Interviewer: The starting design is a 65-residue minibinder against the bacterial thiamine biosynthesis protein ThiS.

Target sequence: MQIIWDSPLQMNSLTVGKDTIWHKGMKITDLLIELKETRPVVGVLINGIYVSRSNFDKTKVPDKAHVEFILWREGMSLRELVSYHKEEGYVCAATIDGLLIPENNFDQTTIPRDAVVEFITFVEGG

Starting design: NIRVVRVGGMLFNPEEVSERELLELVRRYKEREGKRNEEARRYAERLAKTIKATFALLREHRRRQ

How does it sit?

Designer: Its first strand runs along target residues T121 to G125, held by backbone hydrogen bonds. Its second helix lies alongside, reaching from the target's S54 and N55 across L100, I120 and F122. These structures are computed, as is every change in binding we discuss; nothing is measured. Each variant is compared with the working design, the best one up to that point.

Interviewer: How does L57D, in the binder's second helix, change affinity?

Designer: It probably lowers it sharply. L57 rests against the target's I120 and F122, and with aspartate the prediction finds no reliable bound arrangement. A charge on this oily surface would likely give up water and get no partner in return.

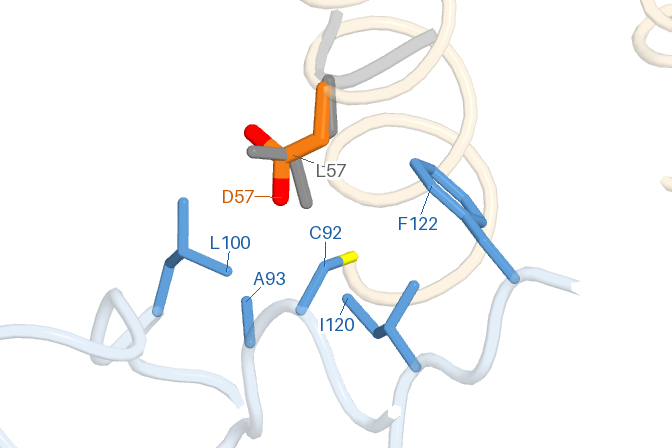
L57D is laid onto the earlier pose near target L100, I120 and F122, with the old side chain gray, the new one orange and target residues blue. These views use one predicted model apiece and draw its polar contacts as dashes; the text goes by what most predictions agree on, which may be fewer bonds.

Interviewer: Does binding rise after A53V, one turn earlier?

Designer: No, it is predicted to fall steeply. Valine touches the target's L100 as alanine does, but binder V7, R46 and T50 lose their contacts with target I120, D97 and T95, respectively. I infer that the extra bulk props the helix away from the surface.

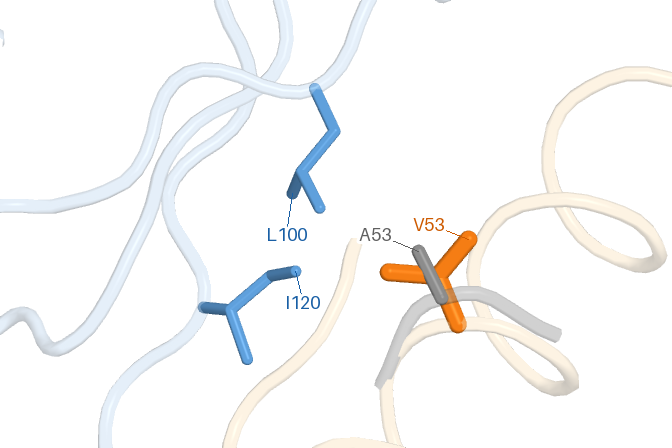
A53V is shown with target L100 and I120.

Interviewer: Would you rate T54K as helpful, harmful or neutral?

Designer: Very harmful, by the prediction. The binder's T54 sits against target I120, while the lysine variant has no dependable placement. A long, charged side chain presumably fits poorly where a compact one meets a hydrophobic surface.

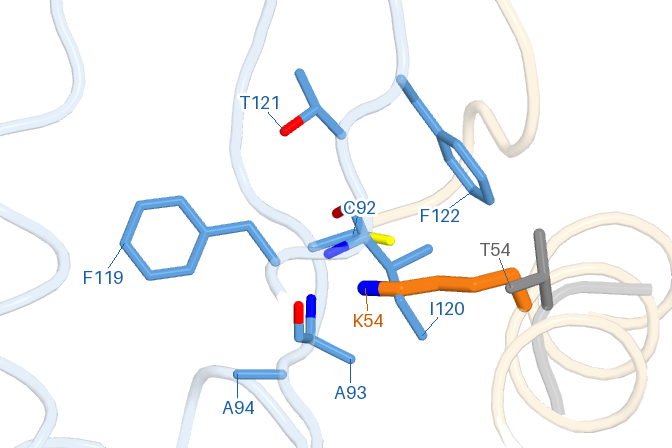
T54K is laid onto the earlier pose near target A93, I120 and F122.

Interviewer: What does Y43L do to affinity?

Designer: It probably lowers it. This helix tyrosine lies against the target's S54 and K58 and hydrogen bonds to N55. Leaucine's shorter, nonpolar side chain only grazes S54 and K58 and cannot make that bond. Binder R46 gains contact with target G98, apparently too little to compensate.

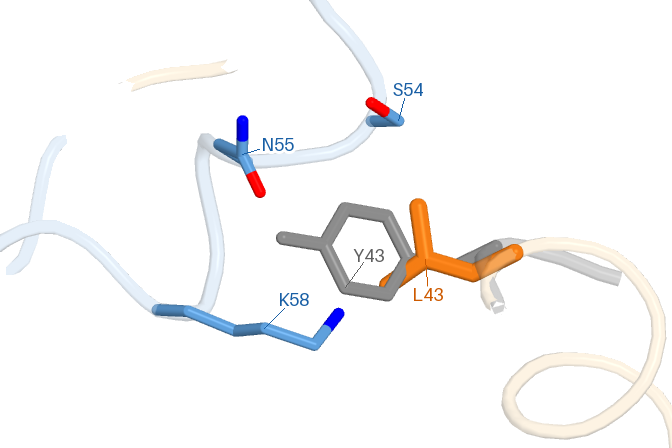
Y43L is shown with target S54, N55 and K58.

Interviewer: Moving to the binder's strand, is binding stronger with R3L?

Designer: No, the modelled binding is much weaker. R3 forms a salt bridge with target E88 and leans on V123, E124 and G125. Leucine keeps the backbone bond to V123 and the contact with G125 but loses the rest, and binder V7 leaves target I120. Arginine's reach and charge seem suited to this acidic neighborhood.

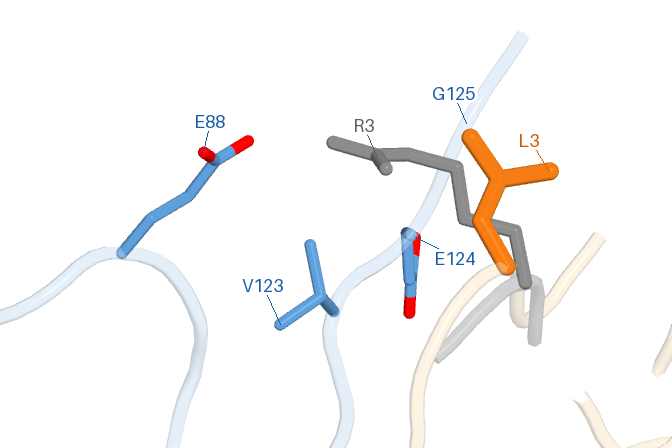
R3L is shown with target E88, V123, E124 and G125.

Interviewer: Back on the helix, does L58K help, hurt or do neither?

Designer: It is expected to hurt badly. L58 lies against the ring of target F122, and with lysine no convincing complex emerges. Lysine has a greasy stem, but its charged tip may be a poor replacement for leucine's hydrophobic branch.

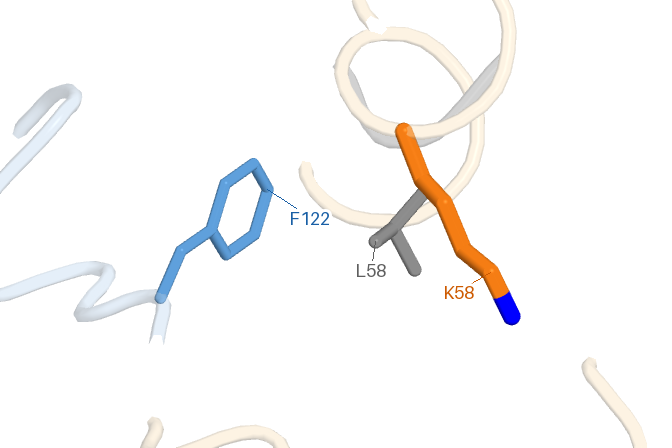
L58K is laid onto the earlier pose beside target F122.

Interviewer: How does affinity respond to R6M, in the strand?

Designer: It probably rises, and this variant becomes the working design. R6 engages target T121 through a backbone hydrogen bond. Methionine keeps that bond and also settles against T121, while binder K49 gains contact with target G98. A flexible, uncharged side chain plausibly lies more comfortably over the threonine.

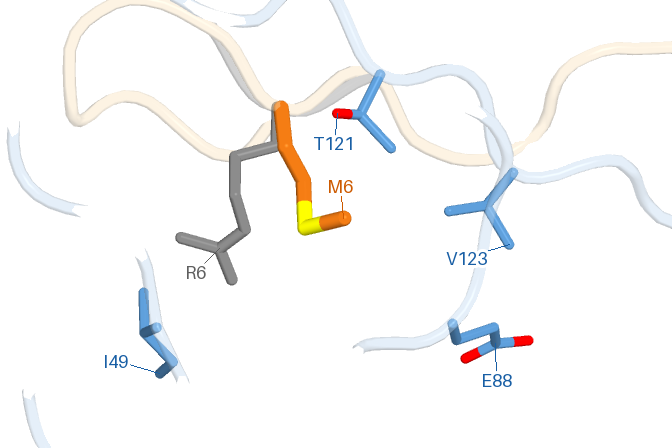
R6M is shown with target I49, E88, T121 and V123.

Interviewer: With M6 in place, does R46K increase binding?

Designer: No, a large drop is predicted. From the helix, R46 touches target D97 and V116, whereas lysine reaches only D97. Binder K49 also loses target G98, though T50 picks up I120. The charge is unchanged, so arginine's length and broad, flat tip may be what matter.

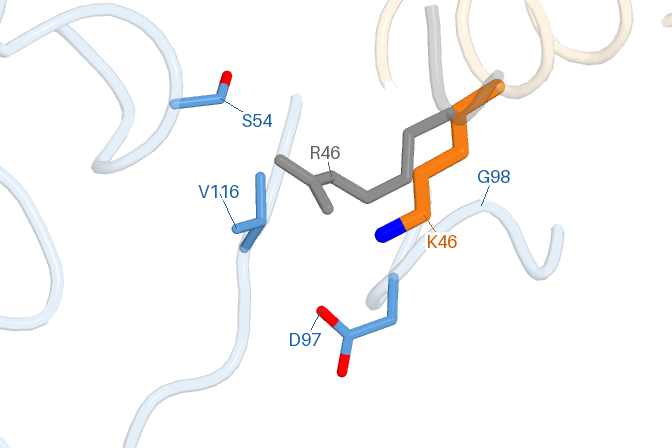
R46K is shown with target S54, D97, G98 and V116.

Interviewer: What is your verdict on I2V, in the loop before the strand?

Designer: It hurts the predicted binding. I2 spans target F122 and E124, and valine, one carbon smaller, keeps only F122. Binder K49 loses target G98 too. Binder H61 gains contact with F122 and a hydrogen bond to E124, but these apparently do not cover the losses.

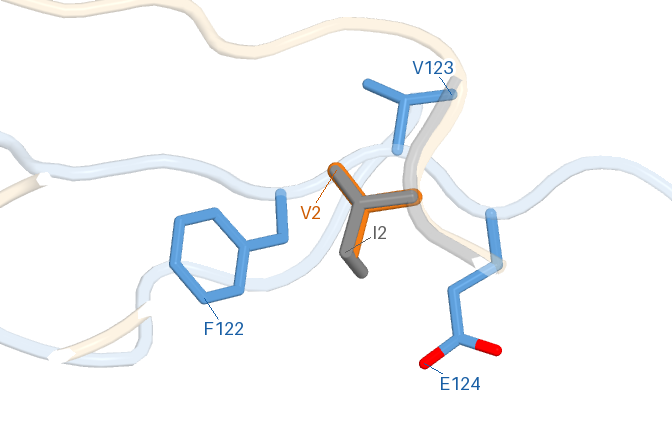
I2V is shown with target F122, V123 and E124.

Interviewer: What happens to affinity with G8D?

Designer: It probably falls a long way. In the working design, this loop glycine makes a backbone hydrogen bond to target N55. With aspartate, the binder has no trustworthy position on the target. Glycine permits backbone shapes that other residues resist, and a negative charge near target E118 could add to the trouble.

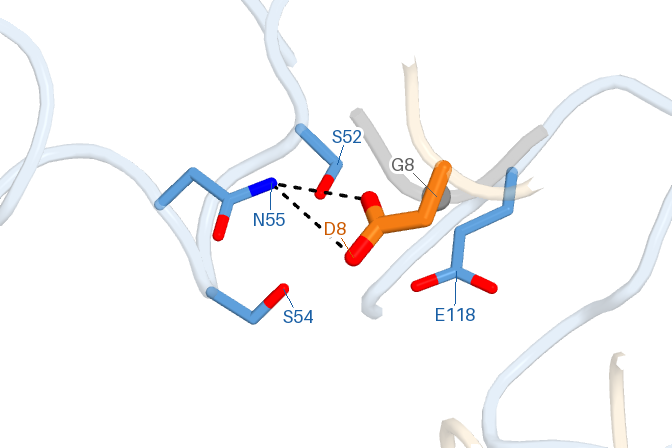
G8D is shown with target S52, S54, N55 and E118.

Interviewer: Does binding go up with L57M?

Designer: No, it is computed to go down sharply. Methionine keeps leucine's contact with target F122 and trades I120 for L100. That exchange alone doesn't explain such a loss, though a longer, more flexible chain may fit the space poorly.

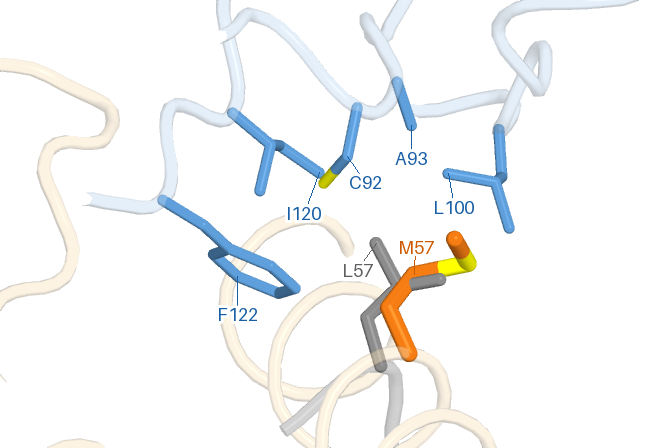
L57M is shown with target L100, I120 and F122.

Interviewer: How do you rate T50I, in the same helix?

Designer: As strongly harmful to predicted binding. In the working design, T50 touches target T95 and hydrogen bonds to it. Isoleucine has no hydroxyl and meets E118 instead. Binder Y43, R46 and K49 also lose target S54, D97 and G98, respectively, which suggests that the small polar residue helps seat this stretch of helix.

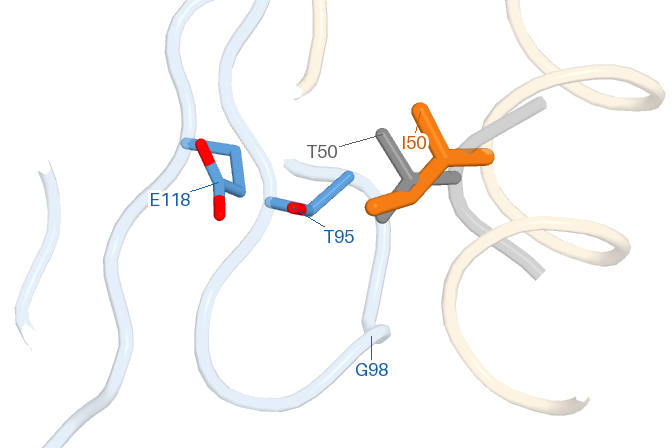
T50I is shown with target T95, G98 and E118.

Interviewer: How does I2Q affect affinity?

Designer: It probably reduces it greatly. Isoleucine's contacts with target F122 and E124 give way to a complex too uncertain to interpret. Since valine costs less than glutamine, I infer that hydrophobic character matters most here, with size coming second.

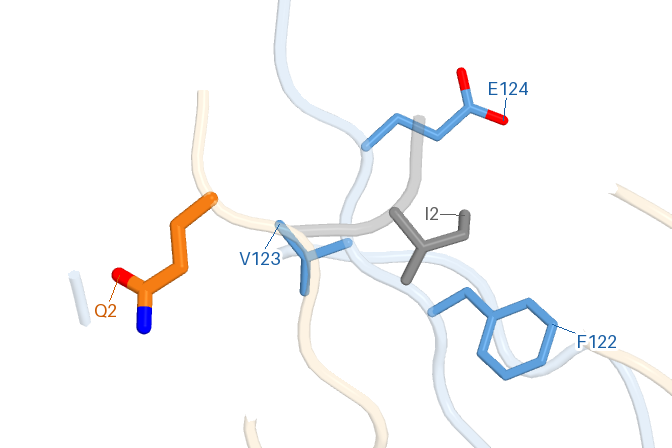
I2Q is laid onto the earlier pose near target F122, V123 and E124.

Interviewer: Is there a gain in binding from R46Y?

Designer: No, the prediction is a heavy loss. Arginine lies against target D97 and V116, but the tyrosine variant finds no clear way to dock. Tyrosine has a flat group without the charge, and lysine has the charge without the flat group, so the site may need both.

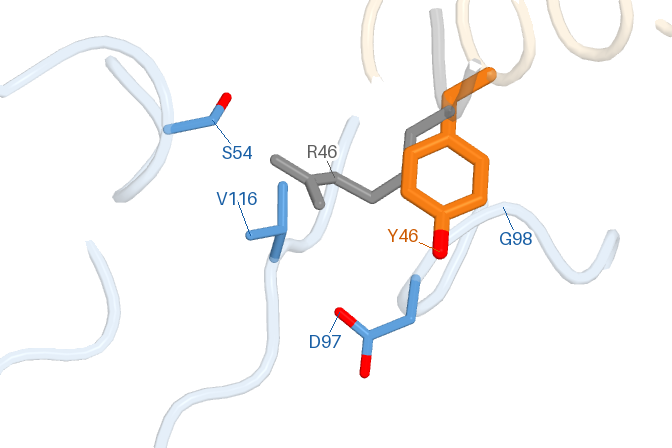
R46Y is shown with target S54, D97, G98 and V116.

Interviewer: Is L58V a help, a hindrance or neutral?

Designer: A major hindrance, according to the model. Leucine touches target F122, and with valine the binding arrangement becomes unreliable. Being hydrophobic is evidently not enough. Valine may be too short to reach the ring, and it is less favorable in a helix.

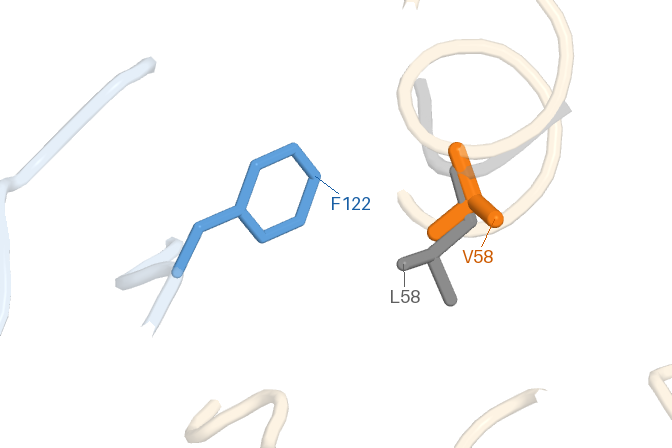
L58V is shown with target F122.

Interviewer: And the effect of H61P on affinity?

Designer: Probably a steep decline. H61 only brushes target E124 in the working design, yet the proline variant yields no credible complex. So light a contact hardly explains that. More likely, proline, which lacks a backbone amide hydrogen, distorts the helix just beyond L57 and L58.

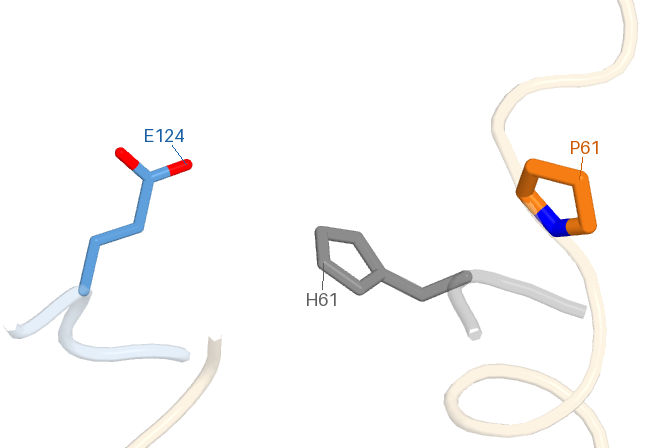
H61P is shown with target E124.

Interviewer: Does L57V raise binding?

Designer: Yes, it is predicted to rise, and the substitution joins M6 in the working design. Valine keeps target F122 and exchanges I120 for L100, while binder T50 gains target E118 and H61 gains F122. Methionine makes the same exchange and fares badly, so touching L100 cannot be the whole reason. Taking aspartate into account too, I infer that the site favors something both compact and nonpolar, perhaps letting the helix settle closer.

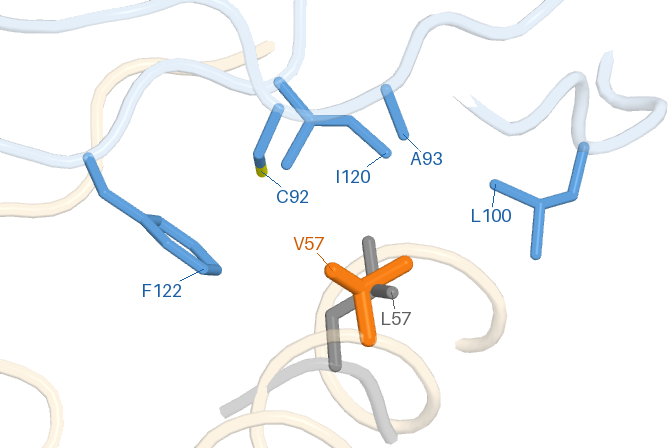
L57V is shown with target L100, I120 and F122.

Interviewer: Where would you place L58W: helpful, harmful or neutral?

Designer: Very harmful, as computed. Leucine's contact with target F122 is replaced by no well-defined complex at all. Tryptophan could in principle stack on phenylalanine, but may be too bulky here. With lysine and valine also faring poorly, the position seems particular about both size and chemistry.

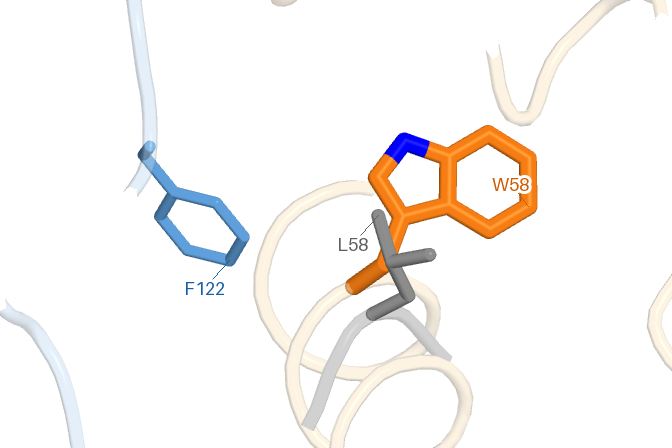
L58W is shown with target F122.

Interviewer: Which design comes out best overall?

Designer: The one carrying R6M and L57V. Its predicted binding is far better than the starting design's, and its interface is modelled with confidence.

Final design: NIRVVMVGGMLFNPEEVSERELLELVRRYKEREGKRNEEARRYAERLAKTIKATFAVLREHRRRQ

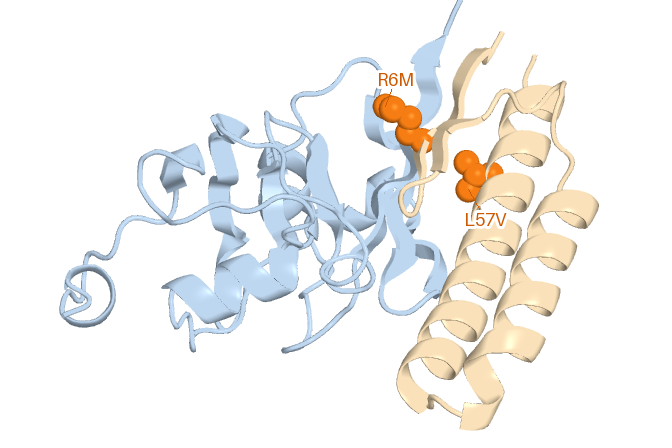
The whole final complex is shown with the target pale blue, the binder pale orange and the changed side chains, M6 and V57, as orange spheres.

Interviewer: What does this target want from a binder?

Designer: The predictions favor a strand that pairs with the target's backbone at T121, V123 and G125, beside a helix covering L100, I120 and F122. Around that hydrophobic patch, they prefer closely sized binder side chains: isoleucine at 2, alanine at 53, threonine at 54, valine at 57 and leucine at 58. Methionine at 6 suits target T121.

Toward the polar end, they favor binder Y43 and a glycine at 8 for hydrogen bonds to target N55, R46 against D97 and V116, and T50 for its hydrogen bond to T95. Arginine also beats leucine at binder position 3, although its salt bridge to target E88 is absent from the final model. Binder E39 ends up near the like-charged target D57, a possible liability that no variant tests.

The predictions argue against charged or strongly polar substitutions on the hydrophobic patch, extra bulk at binder positions 53, 57 and 58, shorter side chains at 2, 46 and 58, and proline in the binding helix.